A phenylalanine on a helix stands out in the site that this antibody Fv is modelled to cover. It belongs to the target, COG1872 from the Parcubacteria group.

Target sequence: MYIKVVVTPSARKEKIEEKKDGALIISVREPASGNNANKRVREIIAFREGVSVAQVRILTGHHSRAKMISVLNR

Starting design: VH: EVQLVQSGAEVKKPGASVKVSCKASGYTFTFHIIHWVRQAPGQGLEWIGYINPSSGGTTYRRKFQGRVTMTADTSTSTVYMELSSLRSEDTAVYYCARIDLSDVRNLGFDYWGQGTLVTVSS VL: DVQVTQSPSSLSASVGDRVTITCRSSQSISSSEPFASISWYLHKPGKAPQLLIYEASDRESGVPDRFSGSGSGTDFTLTISSLQPEDFATYYCQQSRGQLATFGQGTKVEIK

Computed backbone of the complex, before any changes:
Amino acid sequence: MYIKVVVTPSARKEKIEEKKDGALIISVREPASGNNANKRVREIIAFREGVSVAQVRILTGHHSRAKMISVLNR
Amino acid sequence: EVQLVQSGAEVKKPGASVKVSCKASGYTFTFHIIHWVRQAPGQGLEWIGYINPSSGGTTYRRKFQGRVTMTADTSTSTVYMELSSLRSEDTAVYYCARIDLSDVRNLGFDYWGQGTLVTVSS
Amino acid sequence: DVQVTQSPSSLSASVGDRVTITCRSSQSISSSEPFASISWYLHKPGKAPQLLIYEASDRESGVPDRFSGSGSGTDFTLTISSLQPEDFATYYCQQSRGQLATFGQGTKVEIK
């Protein structure tokens, strides 16, 4: 399963919003630099999908706000 | 306004199955997860499991594994919980409840259905 | 499996009283675990449960400020600072780990 995500780093509150096209806007407290924002995005997607973080991979956009996420599940 | 409306009360014999529905409205159905919780007479709340309506993914409390099946119909914004091999101790009010995934720090159930009484008697 | 035990199982109180309910989990809620917390509910016969507190201490929207939550690790507390007539109910704590939930057995608050 593939999910389009736009990340808002360094947010005051964590939240998820759905765009009309089914893409998600995910706000995280972690800054854009380093790996912590990407880790938190994977954790949030894993939580939402009810899977382990190991089943959630960033396919494209590791260094951009716009990302394509792969979720391996049932 | 968010609403979860459940199907009506049911009376079943031991060994039968029951399928309870929960129709969601007032939000994007596939964006949030639905949990099921029951309360037997004189007892506390007991968590049963959840379904993710977007993926159909489910997880059940071990006690119910093998007897419970949850499904979602996105065309009607409805989740179902089916409990099989009913016993008298399954007599309870069954609730569906929503977790609001837009606030990922709030793991509480913010909206609940009105409850469905399932009575299992000989 | 996680065990969640509330204390007391019931209590009698008058309007205006301060009420304290405790919740103990068999597993500590670690700050390093990304999705673990305690929530509190109010439940009256014939009605659906109502979320009061999430993340141990945060009030749900619309919940009066006489309700407060505190605690960490294995021990958590719900306090009602001045009991009102509408507060006579059964209260539940819930431990969450990811999407997994475990309820305490409940605490019935009755009119004295």
């Amino acid at each position: 399963m593939y999910i389009k995500v736009v990340v808002t780093p360094s947010a005051r509150k964590e939240k998820i919003e759905e765009k009309k096209d089914g893409a998600l806007i995910i706000s995280v407290r972690e800054p854009a630099s380093g790996n912590n924002a990407n880790k938190r995005v994977r954790e949030i997607i894993a939580f939402r999908e009810g899977v382990s973080v190991a089943q959630v991979r960033i396919l494209t956009g590791h260094h951009s706000r716009a990302k394509m996420i792969s979720v391996l599940n049932r | 306004e968010v609403q979860l409306v459940q199907s009506g009360a049911e009376v079943k014999k031991p060994g039968a199955s029951v399928k309870v529905s929960c129709k969601a409205s007032g939000y994007t159905f596939t964006f949030h997860i639905i949990h099921w919780v029951r309360q037997a007479p004189g007892q506390g709340l007991e968590w049963i499991g959840y379904i993710n309506p977007s993926s159909g993914g489910t997880t059940y409390r071990r006690k119910f594994q093998g007897r419970v099946t949850m499904t979602a119909d996105t065309s009607t914004s409805t989740v179902y919980m089916e409990l099989s091999s009913l016993r008298s101790e399954d007599t309870a009010v069954y609730y569906c409840a929503r977790i609001d995934l837009s606030d990922v720090r709030n793991l509480g159930f913010d909206y609940w259905g009105q409850g469905t009484l399932v009575t299992v008697s000989s | 499996d996680v065990q969640v035990t509330q204390s007391p199982s019931s209590l009698s109180a008058s309007v205006g009283d301060r009420v304290t309910i405790t919740c103990r989990s068999s597993q500590s809620i670690s700050s390093s675990e990304p999705f673990a917390s305690i929530s509190w509910y109010l439940h009256k016969p014939g009605k659906a449960p109502q979320l009061l507190i999430y993340e141990a201490s945060d009030r749900e929207s619309g919940v009066p400020d006489r309700f407060s939550g505190s605690g960490s690790g294995t021990d958590f507390t719900l306090t009602i600072s001045s009991l009102q007539p509408e507060d006579f109910a059964t209260y539940y704590c819930q431990q969450s780990r990811g999407q997994l939930a475990t309820f305490g057995q409940g605490t019935k608050v009755e009119i004295k």

The structures and the direction of every binding change come from computation, and none has been checked by experiment. Each chain is numbered sequentially. Antibody residues are marked HC (heavy chain) or LC (light chain), and unmarked residues are the target's.

At the start, HC Leu101, HC Leu107, LC Phe35 and LC Gln99 surround the target's Phe47, while HC Ser102 pairs backbones with Ile16. Each mutant is compared with the baseline, the best design so far.

What happens on changing LC Pro34 to His?

Result: Predicted binding is reduced. The CDR-L1 proline rests against the target's helix at Glu43, and the mutant cannot be placed reliably. Proline's rigid ring may help shape this loop.

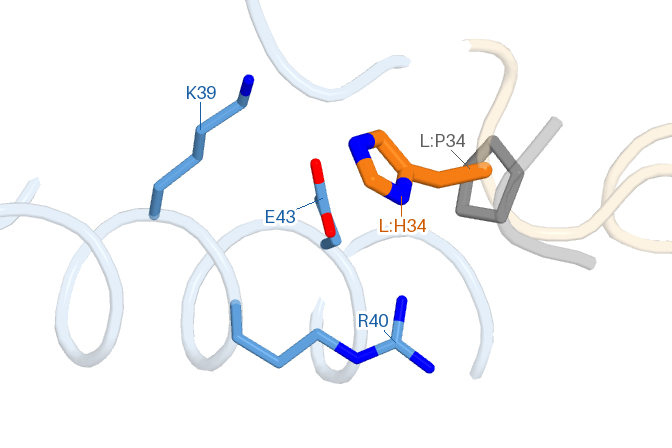
LC Pro34 to His, with the old side chain gray, the new one orange, and target Lys39, Arg40 and Glu43 blue. Each close-up shows one of several predicted models, with close polar atoms joined by dashes; some don't hold up in repeat predictions, and the text doesn't count them.

What is the effect of HC Ile99 to Val?

Result: The substitution reduces predicted binding. This CDR-H3 isoleucine grazes Phe47, whereas valine, one carbon smaller, makes no lasting target contact. Even a marginal touch on the ring may be useful.

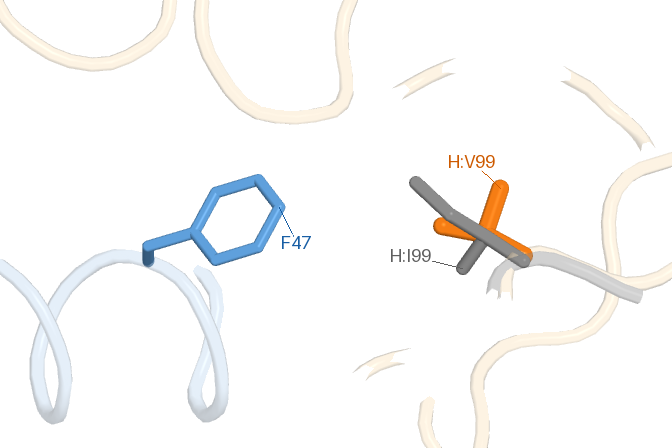
HC Ile99 to Val, shown with target Phe47.

How does a mutant with HC Phe31 to Glu and LC Gly98 to Arg fare?

Result: Predicted binding is greatly reduced, and no dependable complex emerges. The CDR-H1 phenylalanine lies against Ile16, Glu18 and Arg48, and the CDR-L3 glycine skims Phe47. Glutamate could repel Glu18 and arginine could crowd Phe47, but their effects cannot be separated.

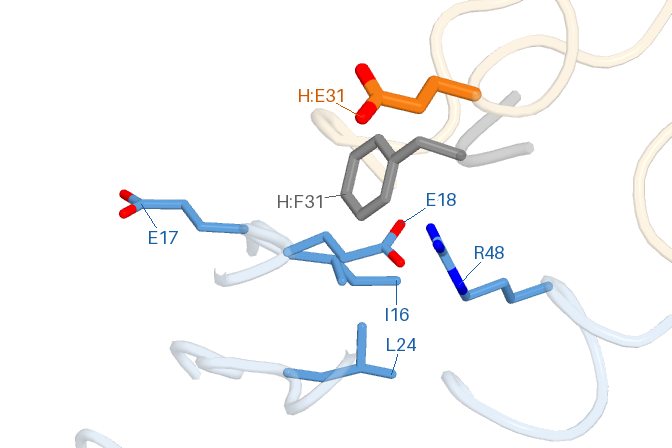
HC Phe31 to Glu among target Ile16, Glu17, Glu18, Leu24 and Arg48.

What follows from HC Ile33 to Phe together with LC Glu33 to Asp?

Result: The pair sharply reduces predicted binding and leaves the binding mode uncertain. The CDR-H1 isoleucine lightly touches Phe47 and Arg48, while the CDR-L1 glutamate has no stable target partner. An aromatic ring may be too bulky here, though an effect on the LC loop is also possible.

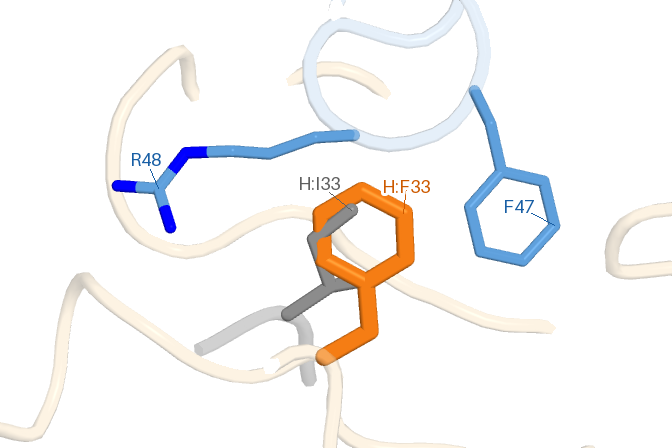
HC Ile33 to Phe beside target Phe47 and Arg48.

What does HC Ser54 to Thr do?

Result: It reduces predicted binding. The CDR-H2 serine just reaches Glu49. Threonine keeps the hydroxyl and adds a methyl group that might fit poorly, but there is no trustworthy model of the mutant to show this.

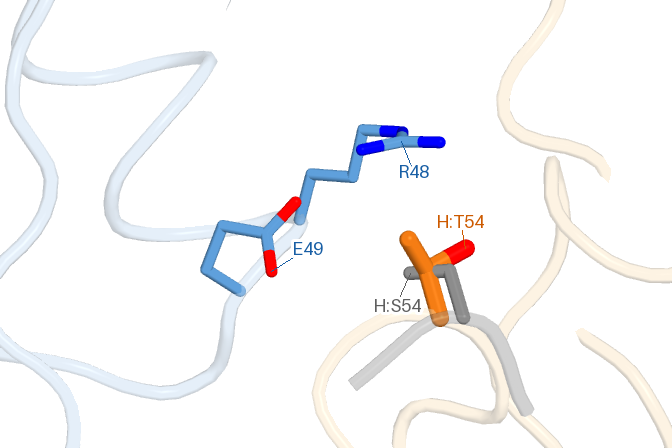
HC Ser54 to Thr near target Arg48 and Glu49.

What if HC Tyr50 to Asn is paired with LC Gln99 to Phe?

Result: Predicted binding is reduced, with no clear placement on the target. The CDR-H2 tyrosine brushes Gly50. The CDR-L3 glutamine lies against Phe47 and hydrogen-bonds to its backbone, which a phenylalanine side chain cannot do. Losing that bond is a plausible cause, although neither substitution is tested alone.

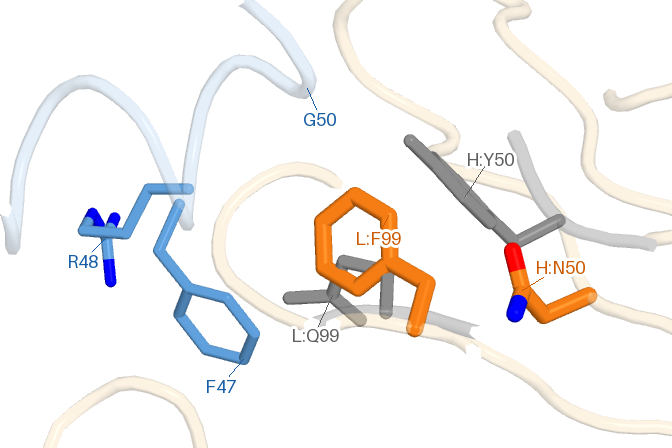
LC Gln99 to Phe and HC Tyr50 to Asn, with target Phe47, Arg48 and Gly50.

How do HC Thr28 to Tyr and LC Pro34 to Arg affect the design?

Result: Together they reduce predicted binding. HC position 28, in CDR-H1, only grazes Glu18 with either residue. The arginine trades proline's contact with Glu43 for salt bridges to Glu14 and Glu30, but also sits against the positive Arg40. Repulsion may offset those bridges, or, as with histidine, the loop may miss its proline.

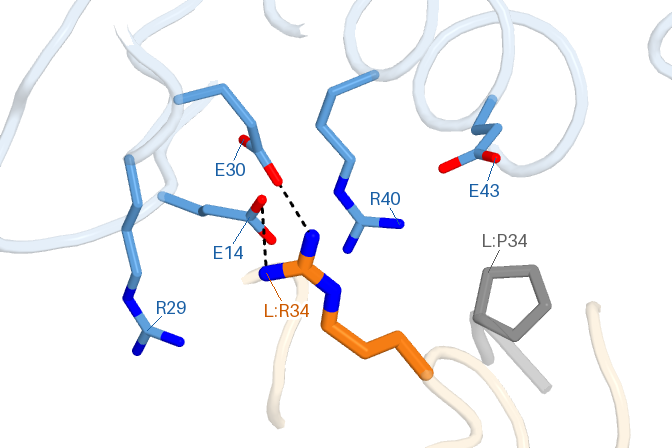
LC Pro34 to Arg amid target Glu14, Arg29, Glu30, Arg40 and Glu43.

What comes of HC Tyr50 to Ser?

Result: Predicted binding is essentially unchanged, and the baseline keeps tyrosine. Serine gives up the faint contact with Gly50, suggesting that the ring contributes little in this design.

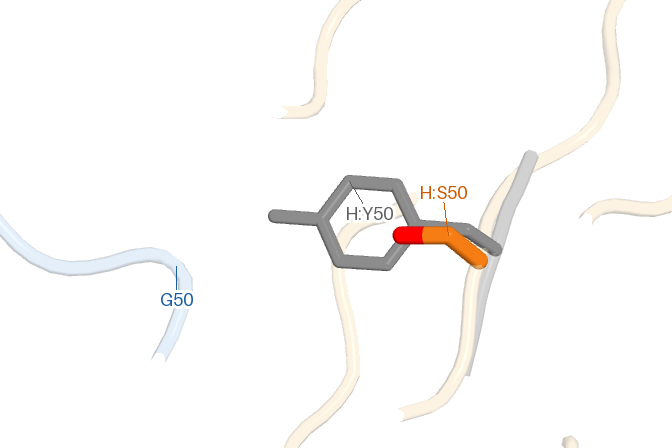
HC Tyr50 to Ser, shown with target Gly50.

What happens with HC Ser55 to Asp plus HC Gly56 to Glu?

Result: This mutant has much reduced predicted binding and no reliable bound structure. In CDR-H2, the serine lightly meets Asn73 and Arg74, while the glycine makes no consistent contact. Acids might seem to suit Arg74, but they could repel nearby Glu49, and replacing glycine could strain the loop.

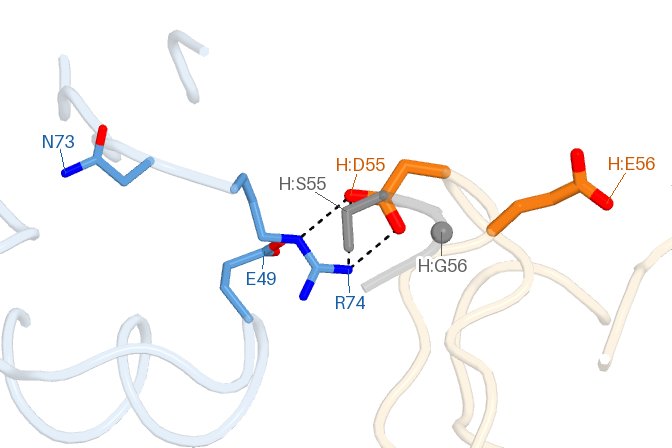
HC Ser55 to Asp and HC Gly56 to Glu, with target Glu49, Asn73 and Arg74.

How does the design respond to HC Asp103 to Trp?

Result: Predicted binding is reduced. The CDR-H3 aspartate only skims Glu14, whereas tryptophan lies against Lys13 and Lys15. Elsewhere, however, LC Pro34 loses its packing with Glu43 and LC Gln99 its hydrogen bond to Phe47. The large ring seems to gain local contact by shifting the antibody on the helix.

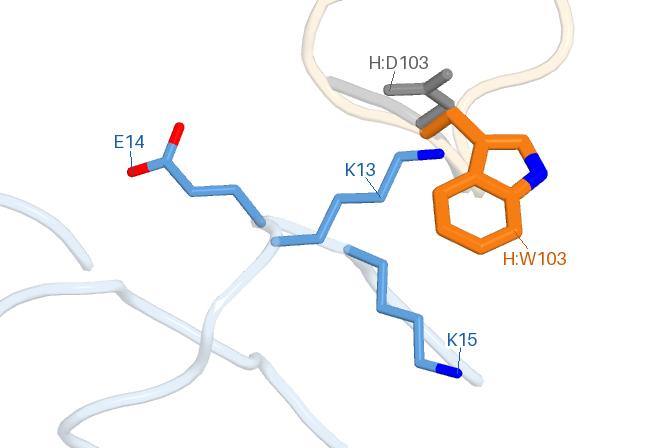
HC Asp103 to Trp beside target Lys13, Glu14 and Lys15.

What is the outcome of HC Arg105 to Leu with LC Gln99 to Phe?

Result: Predicted binding is strongly reduced, and the complex cannot be modelled with confidence. The CDR-H3 arginine lies near the like charges of Arg29 and Arg40. Any relief from removing it is apparently outweighed, perhaps by the loss of glutamine's hydrogen bond or of a structural role for the arginine.

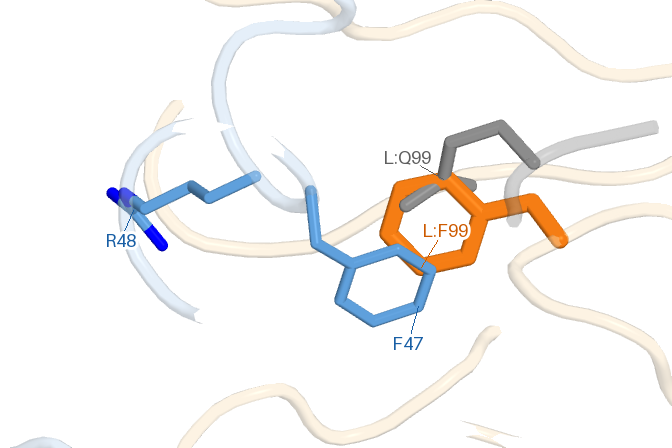
LC Gln99 to Phe near target Phe47 and Arg48.

What does HC Ile99 to Arg bring?

Result: Arginine reduces predicted binding, and its contacts remain uncertain. It puts a long, charged chain where isoleucine touches the edge of Phe47. Taken with the valine mutant, this suggests that both size and nonpolar character matter here.

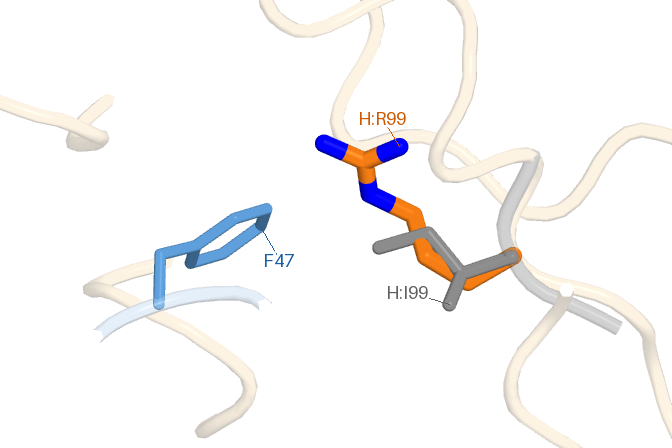
HC Ile99 to Arg, shown with target Phe47.

What is the effect of HC Leu101 to Met?

Result: Predicted binding is improved, and this mutant becomes the baseline. Both side chains nestle against Phe47 and Arg48, but nearby in CDR-H3, HC Val104 now packs with Phe47 in place of Glu14. Unbranched, flexible methionine may let the loop settle better around the ring.

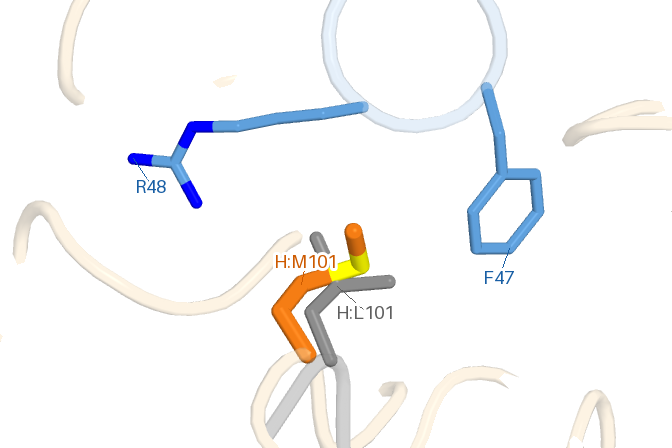
HC Leu101 to Met beside target Phe47 and Arg48.

What happens on changing HC Met101 to Gly?

Result: The change reduces predicted binding, so methionine stays. Glycine loses the packing with Phe47 and Arg48, and HC Val104 leaves Phe47 for Glu14, Lys15 and Ile44. Those new contacts apparently do not make up for the missing side chain.

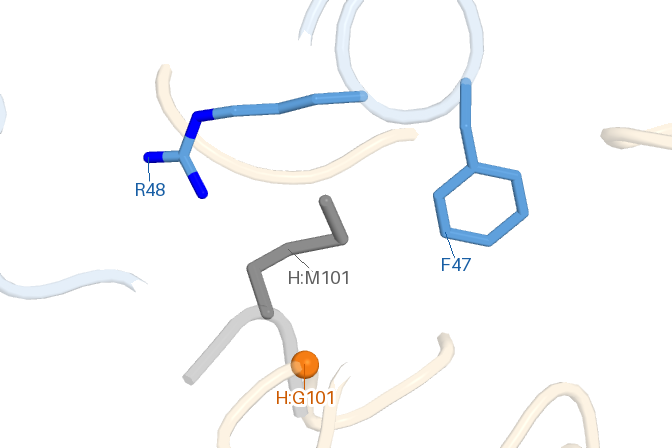
HC Met101 to Gly, with target Phe47 and Arg48.

How does HC Gly57 to Leu fare in combination with HC Met101 to Gly?

Result: Predicted binding is improved, and both substitutions enter the baseline. In CDR-H2, leucine lightly touches Glu49, Gly50, Val51 and Arg74, where glycine has no lasting contact. HC Gly101 only grazes Ile16 and Arg48. HC His32 gains packing and a hydrogen bond with Glu18, HC Phe31 exchanges Ile16 and Glu17 for Gly22, and HC Asn52 loses its bond to the Arg48 backbone.

Because HC Gly101 alone is unfavorable, the leucine makes the difference in this background. Its own contacts are slight, so it may work by reseating the heavy chain. Its effect alongside methionine is untested.

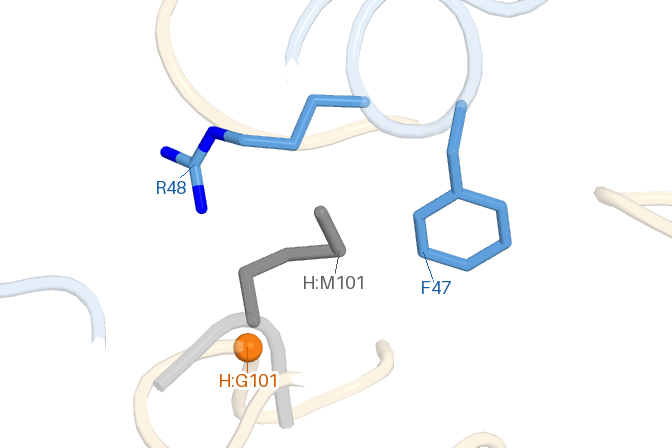
HC Met101 to Gly in the double mutant, with target Phe47 and Arg48.

What follows from HC Leu57 to Ile and HC Arg105 to Gly?

Result: Predicted binding is greatly reduced, with no convincing docked arrangement. Isoleucine branches closer to the backbone and may not reproduce leucine's fit near Glu49 and Val51. Glycine removes a like charge near Arg29 but could loosen CDR-H3. Either or both may be responsible.

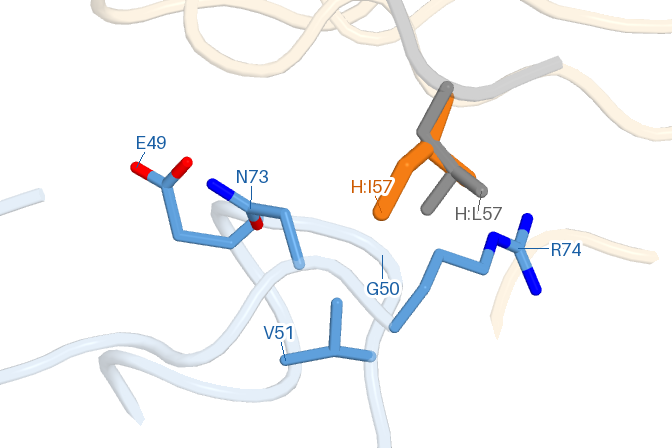
HC Leu57 to Ile, laid onto the baseline's pose, with target Glu49, Gly50, Val51, Asn73 and Arg74.

What do HC Asp103 to Thr and HC Arg105 to Lys do together?

Result: They sharply reduce predicted binding, and the mutant's position is unresolved. In this baseline the aspartate forms a salt bridge with Lys13, which neutral threonine cannot keep, while lysine retains the positive charge near Arg29. The lost bridge is a reasonable explanation, though it is not isolated.

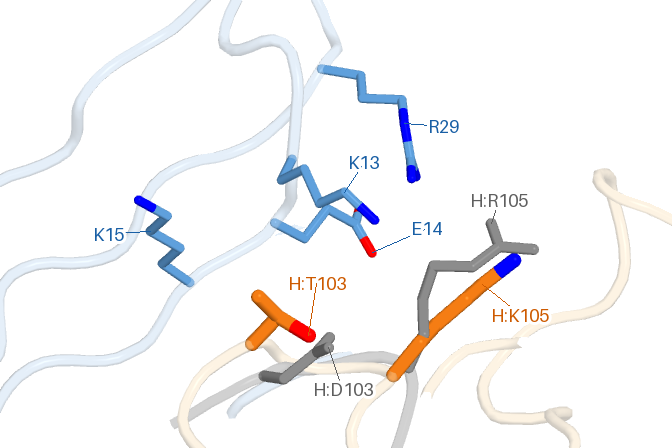
HC Asp103 to Thr and HC Arg105 to Lys, with target Lys13, Glu14, Lys15 and Arg29.

The best design overall differs from the start by HC Gly57 to Leu and HC Leu101 to Gly. Its predicted binding is greatly improved over the start, and its interface is modelled with confidence.

Final design: VH: EVQLVQSGAEVKKPGASVKVSCKASGYTFTFHIIHWVRQAPGQGLEWIGYINPSSGLTTYRRKFQGRVTMTADTSTSTVYMELSSLRSEDTAVYYCARIDGSDVRNLGFDYWGQGTLVTVSS VL: DVQVTQSPSSLSASVGDRVTITCRSSQSISSSEPFASISWYLHKPGKAPQLLIYEASDRESGVPDRFSGSGSGTDFTLTISSLQPEDFATYYCQQSRGQLATFGQGTKVEIK

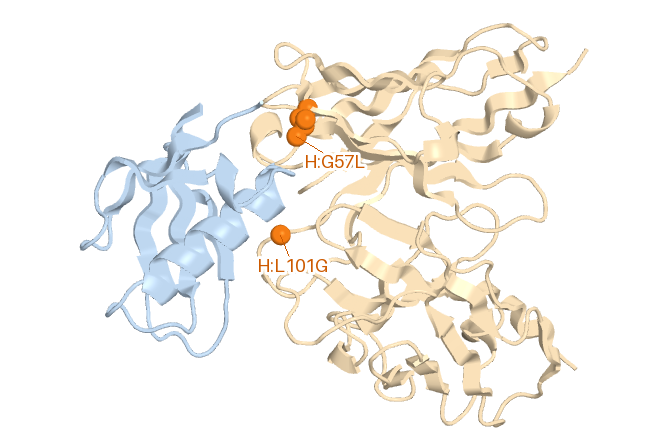
The final complex, with the target pale blue, the antibody pale orange, and side chains that differ from the start as orange spheres.

Against this target, the predictions favor nonpolar packing on the helix, with HC Leu107 and LC Phe35 on Phe47 and LC Pro34 on Glu43, joined by the amide of LC Gln99 bonding to the Phe47 backbone. Along the neighboring strand and loop, HC Ser102 and HC Val104 pair backbones with Ile16 and Glu14, and acidic HC Asp103 meets Lys13. Aromatic HC Phe31 and HC His32 cover Glu18, while the small polar HC Asn52 and HC Ser54 hydrogen-bond to Glu49.

They also favor isoleucine at HC 99, and either methionine at HC 101 or, better, glycine there coupled with leucine at HC 57. They disfavor replacing LC Pro34 or adding bulk at HC 54 or HC 103. On the weaker evidence of double mutants, they discourage new acids in CDR-H1 and CDR-H2, phenylalanine at HC 33 or LC 99, and replacing HC Arg105 merely because it sits near a like charge.